User: How can a small helical binder grip a surface where hydrophobic side chains lie among charged ones? The target is a hotdog fold thioesterase.

Target sequence: MKTRLEEYKKIVETHQRHAPISELIDMRMTAIEKGQAIFELDVKNEFLNSINTMQGGVISIMADAAMGIAFGSVLDTDTKFSTIEFKINFFRPVTHGHLVAVGEVKYRGKKIGYTACEILNSENKLIANAVGTCIILR

Starting minibinder: SKKTLAELLAELKKNWDKLTEFGKETVERLEKMLKTAAKNPGKSDDGAEGARIVARTAMRFFTAILKRIQ

Co-folded model of the target and the binder:
């Protein structure tokens, strides 16, 4: 039986997108290990708001994916899960360049997971961070 | 015992033939991130924090990869 981690490793190895949303915003999972995931994207003009800074919603997609995949990587293939909530803080505006999101499981209980994410720009400056809660479903 | 980032990387290089191609690619990607962080430490506190995040991330990945080949 394959684990979810092994499925995610294959996605990284074959340079595939983990989900349709990653295709839409040209986001890729670039590294995966048990409880840890890295996602990357290049900022596109289509991501900018009315003042030409990256929309916080798009940054939030990165954080949500990194945290969710990190949590999925500690589960069996057939175990379903969902995000209950997450909070994101935006520290630095983004206008261009490359972003890296690092997701990590901080705590895994029987039903509940606690995750965190940190997002860096190409100068390795922290542009956002997040924390979230996942629940294991049937 | 607790290993430093340099020690973890050295151990990975010593055991390079035991890594899968996936593991090698992961190590190489993180090494590139570490080099970028070292060249651009930033002129402010948030640049230094970013470098610490990259280092911590690399340590976690390297530790996990080493455990898998032991």
């Amino acid at each position: 039986m394959k684990t979810r981690l092994e499925e995610y490793k294959k996605i990284v190895e074959t340079h595939q997108r983990h989900a349709p949303i990653s295709e839409l915003i040209d986001m890729r999972m670039t590294a995966i290990e048990k409880g840890q995931a890295i996602f990357e994207l290049d900022v596109k003009n289509e991501f900018l708001n009315s003042i030409n800074t990256m929309q916080g919603g798009v940054i939030s997609i990165m954080a949500d994916a990194a945290m969710g995949i990190a949590f999925g990587s500690v589960l069996d293939t057939d175990t379903k899960f969902s995000t209950i909530e997450f909070k994101i803080n935006f520290f630095r505006p983004v206008t261009h360049g490359h972003l890296v999101a690092v997701g990590e499981v901080k705590y895994r209980g029987k039903k509940i997971g606690y995750t965190a994410c940190e997002i860096l720009n190409s100068e390795n400056k922290l542009i956002a961070n997040a924390v979230g809660t996942c629940i294991i479903l049937r | 015992s607790k290993k430093t980032l340099a020690e973890l990387l050295a151990e990975l290089k010593k055991n390079w033939d035991k890594l899968t191609e996936f593991g090698k690619e992961t190590v190489e990607r993180l090494e590139k991130m570490l080099k970028t962080a070292a060249k651009n430490p930033g002129k402010s506190d948030d640049g230094a924090e970013g470098a610490r995040i990259v280092a911590r991330t690399a340590m976690r990945f390297f530790t996990a990869i080493l455990k898998r080949i032991q």

Reply: It has to cover exposed carbon while leaving nearby charges a partner or access to water. Here the binder's second and third helices lie across the target's strands, reaching a helix and some loops. All structures and binding outcomes described here are computed, not measured.

User: What does F22D+L30I+R60Y do to the starting design?

Reply: Predicted binding is essentially unchanged. Binder Phe22 covers target Lys9, Val12, Glu13 and Ile32, whereas aspartate keeps only Glu13 and sits near the like-charged Glu33. Binder Ile30 settles against target Ile38, and Tyr60 trades a salt bridge with target Glu104 for a hydrogen bond to the Lys34 backbone. These effects may cancel. The start remains the current lead.

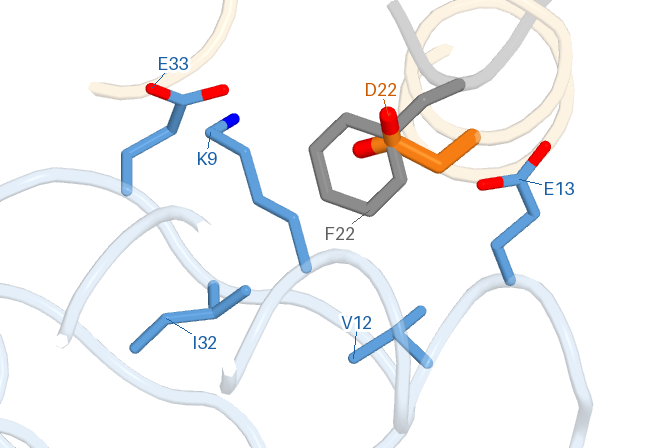
F22D beside target Lys9, Val12, Glu13, Ile32 and Glu33, with the old side chain gray, the new orange and target residues blue. Each close-up shows one of several predicted models, with close polar atoms joined by dashes; the text follows the consensus of the predictions, so the two can differ.

User: And L30F+G47A+F61S?

Reply: A large loss is predicted, with no reliable bound arrangement. Binder Phe61, on the third helix, spans target Ala31, Ile32, Glu33, Gln36 and Ile38, which a small polar serine could hardly cover. The other mutations enlarge marginal contact residues and may contribute.

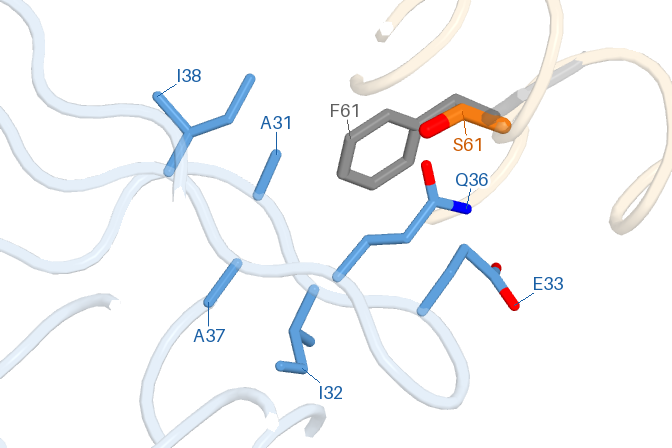
F61S laid onto the earlier design's pose, near target Ala31, Ile32 and Ile38.

User: What about M33F+D46Q+F61L?

Reply: Predicted binding is sharply reduced, and the binder's placement becomes uncertain. Its Asp46 gives up the charge that pairs with target Arg92, position 61 loses its ring, and position 33 gains bulk. Their effects cannot be separated.

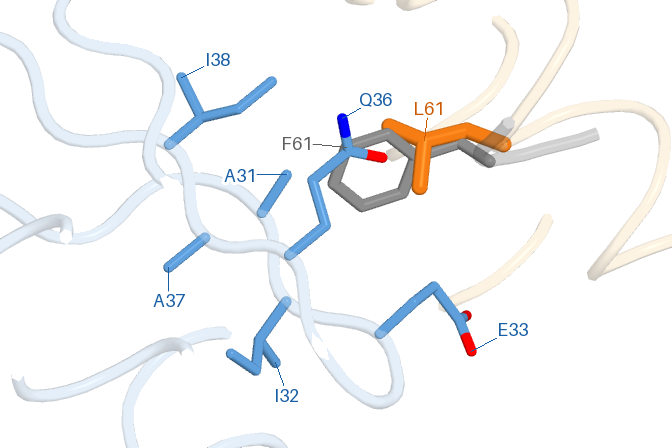
F61L with target Ala31, Ile32 and Ile38.

User: How does E25S fare?

Reply: It makes no appreciable predicted difference. Binder Glu25 only grazes target His15, and serine makes no lasting contact, so little seems at stake. It is not retained.

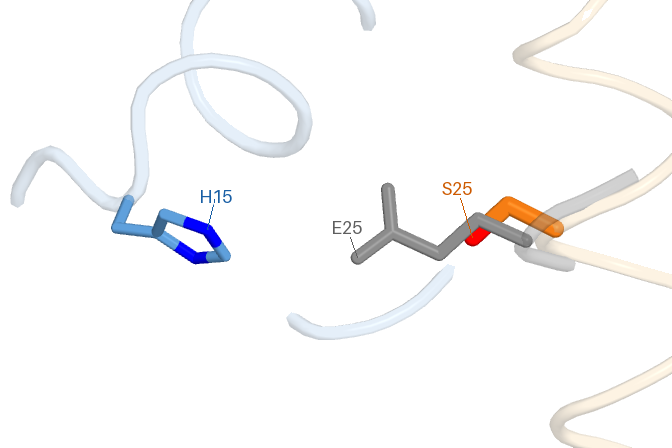
E25S beside target His15.

User: What happens with F61W?

Reply: This is expected to hurt badly, and no dependable complex emerges. Tryptophan is still aromatic, but its larger ring system may not fit where phenylalanine lies, between target Ala31 and Ile38.

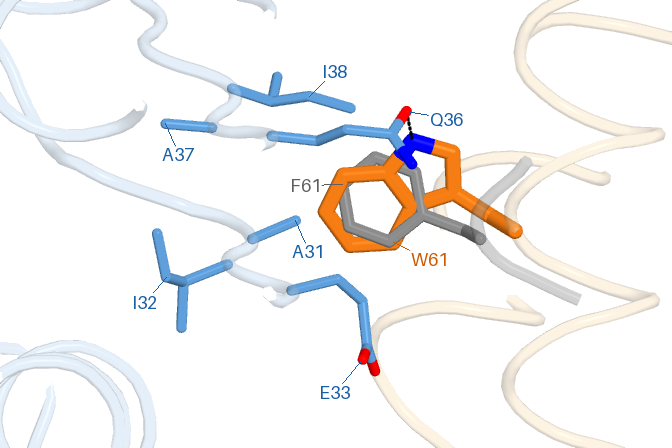
F61W with target Ala31, Ile32 and Ile38.

User: And R29F+D46N+F61Y?

Reply: The predicted loss is large, with no settled placement. Binder Arg29 can no longer donate its hydrogen bond to the target Thr30 backbone, Asn46 lacks the charge for target Arg92, and Tyr61 brings a hydroxyl to a largely nonpolar patch. Any of these could matter.

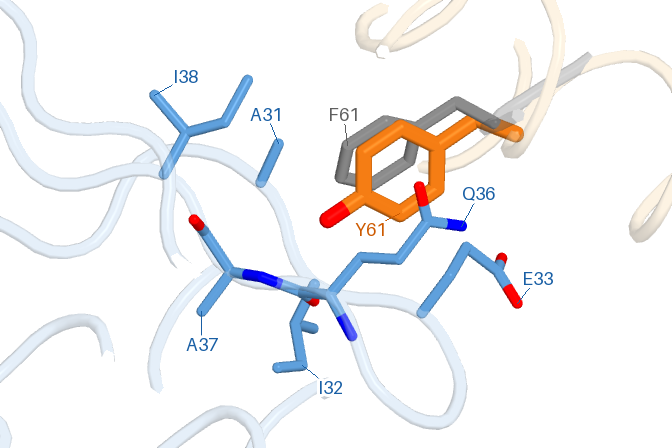
F61Y laid onto the earlier design's pose, near target Ala31, Ile32 and Ile38.

User: What does M33S do?

Reply: Predicted binding is reduced. Binder Met33, on the second helix, lightly touches target Ile38, Val100 and Asn124, while serine only brushes Asn124. Even loose cover of that hydrophobic pair appears useful.

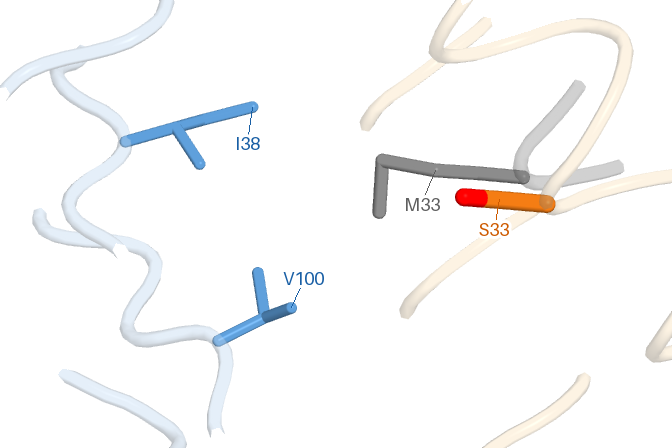
M33S near target Ile38 and Val100.

User: How about I65A?

Reply: It is expected to hurt. Binder Ile65 just skims target Glu33, and alanine loses that touch. Elsewhere, contacts form with target Asn124, but binder Phe22 leaves target Lys9 and Ile32, and binder Arg29 loses its hydrogen bond. Ile65 may help hold the helices in position.

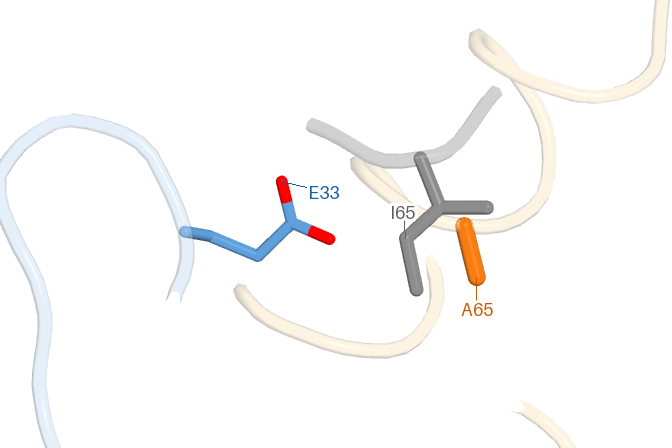
I65A near target Glu33.

User: And I53A?

Reply: A large predicted loss follows, leaving no trustworthy docked structure. Binder Ile53, on the third helix, rests against target Leu120 and Glu118. Alanine is probably too short to cover that stretch of strand.

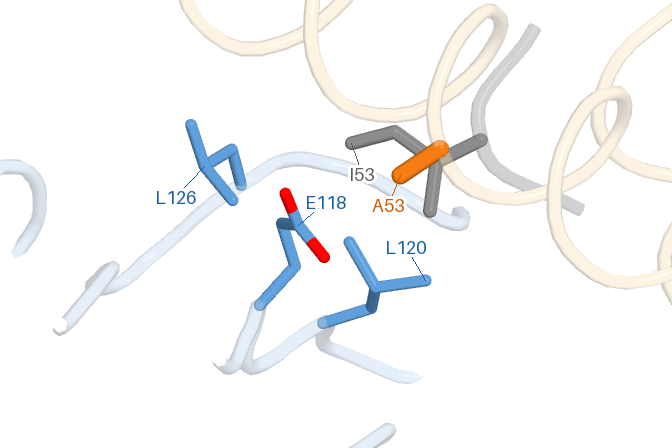
I53A with target Glu118, Leu120 and Leu126.

User: What comes of F22L?

Reply: Predicted binding is improved, and this design becomes the current lead. Leucine keeps the contacts with Lys9, Val12 and Glu13 on the target helix but lets go of Ile32, and binder Arg29 loses its backbone hydrogen bond. Those losses don't explain a gain, though an aliphatic side chain may sit more comfortably here.

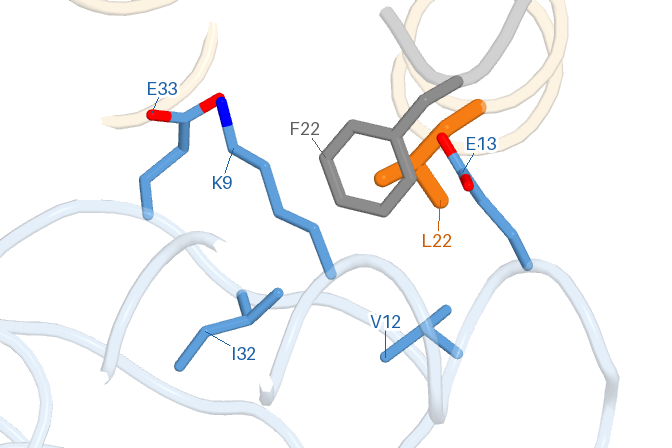
F22L with target Lys9, Val12, Glu13 and Ile32.

User: What if A64P is added?

Reply: It is expected to help, so the current lead now carries F22L+A64P. Proline contacts target Glu33 as alanine does, and binder Met33 closes onto target Val100. Proline usually disturbs helices, but near the end of the third it might adjust the fit; the cause is uncertain.

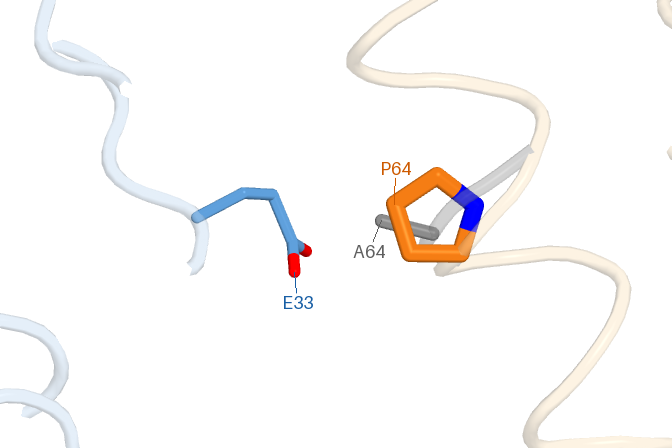
A64P beside target Glu33.

User: What about L22P+M33K+I53V?

Reply: Predicted binding is greatly reduced, with no convincing bound position. Proline could distort the binder's second helix, lysine brings charge toward target Val100, and valine shortens the side chain facing target Leu120. No single cause is isolated.

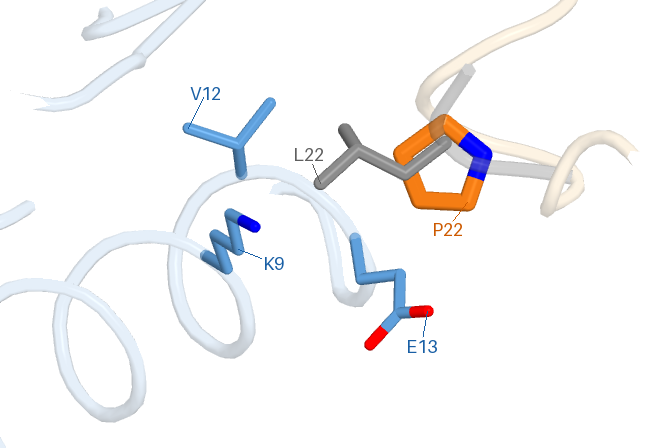
L22P laid onto the earlier design's pose, near target Lys9, Val12 and Glu13.

User: How does R29A fare?

Reply: It is expected to hurt severely, and the docking becomes unreliable. In the current lead, binder Arg29 lies against target Thr30 and forms a salt bridge with Glu40. Alanine offers neither the reach nor the charge, which probably explains the loss.

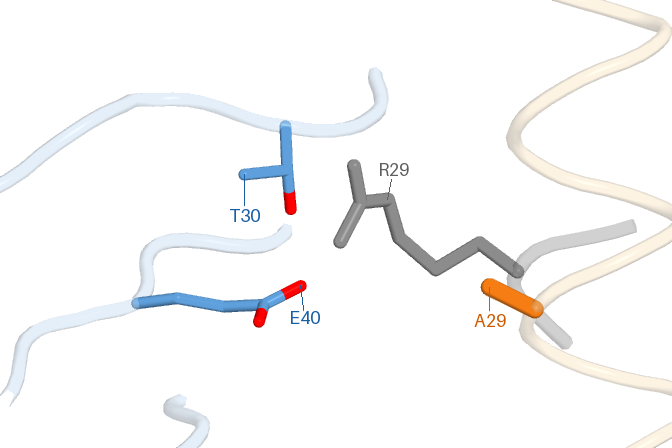
R29A laid onto the earlier design's pose, near target Thr30 and Glu40.

User: And I53V alone?

Reply: Predicted binding holds about level, so the current lead keeps isoleucine. Valine loses target Leu126 but retains Glu118 and Leu120, while binder Thr36 and Asp46 gain contacts along the target loop. A branched hydrophobic residue seems sufficient, which casts suspicion on L22P or M33K in the earlier combination.

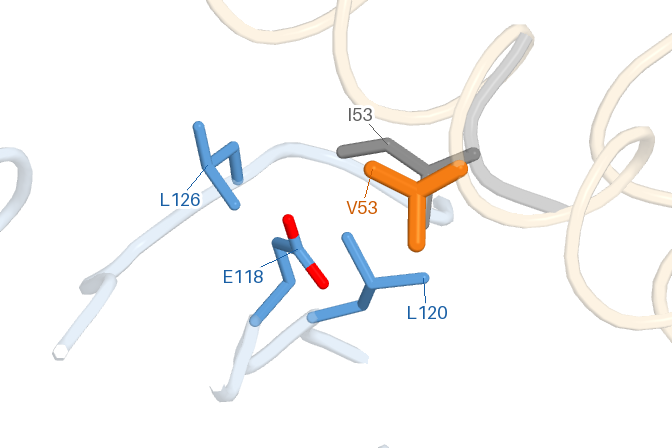
I53V with target Glu118, Leu120 and Leu126.

User: What does S44D do?

Reply: There is no clear predicted gain or loss, and it is left out. Aspartate in this binder loop turns a glancing contact with target Lys125 into a salt bridge. Such a pair may add little if water already stabilizes both charges.

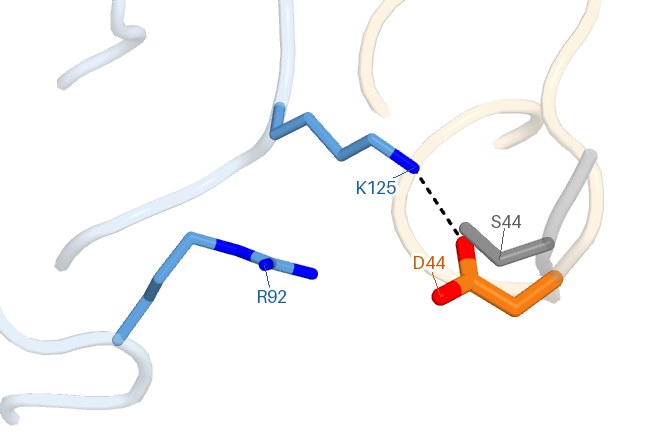
S44D near target Arg92 and Lys125.

User: And L22M+P41A+R52K?

Reply: Predicted binding is improved, making this the current lead. Binder Met22 touches target Lys9, Val12 and Glu13 as leucine does, and positions 41 and 52 have no steady target contact before or after. Binder Ala37 now meets target Asn124, Asn40 hydrogen-bonds to the target Glu123 backbone, and Phe61 reaches target Ala37. Removing proline may let the second helix settle, but no mutation can be credited individually.

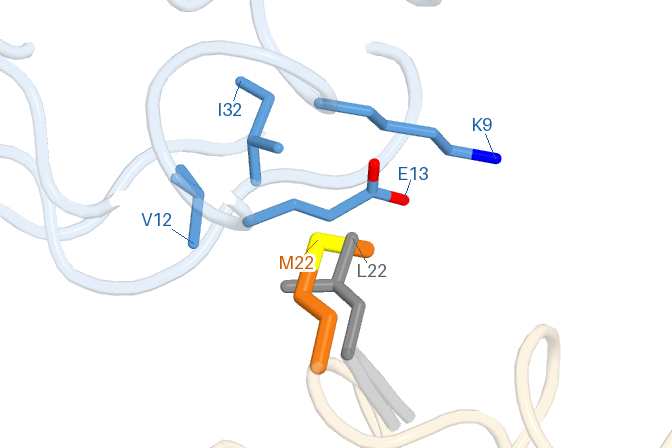
L22M with target Lys9, Val12, Glu13 and Ile32.

User: Which design is best overall?

Reply: The one carrying F22M+P41A+R52K+A64P relative to the start. Its predicted binding is greatly improved, and its interface is modelled with confidence.

Final sequence: SKKTLAELLAELKKNWDKLTEMGKETVERLEKMLKTAAKNAGKSDDGAEGAKIVARTAMRFFTPILKRIQ

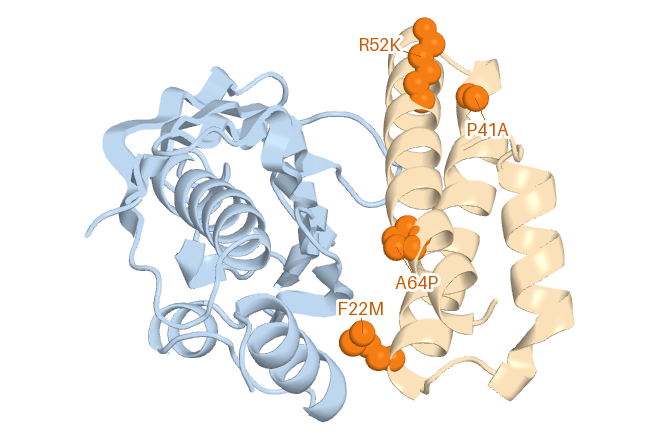
The final complex, with the target pale blue, the binder pale orange and side chains that differ from the start as orange spheres.

User: What does this target want from a binder?

Reply: The predictions favor hydrophobic cover of its strands: binder Phe61 over target Ala31, Ile32 and Ile38, isoleucine or valine at 53 against target Leu120, and Met33 by target Val100. Leucine or methionine at binder position 22 suits the target helix, and proline is favored over alanine at 64.

Around these, the predictions favor keeping binder Arg29 paired with target Glu40. Binder Asp46, Arg56, Arg60 and Arg68 also pair with target Arg92, Glu118, Glu104 and Glu33, respectively, though none is tested alone.

Avoid alanine at binder positions 29, 53 and 65, serine at 33, and tryptophan at 61. Every design replacing Phe61 shows a large predicted loss, although only tryptophan is tried by itself.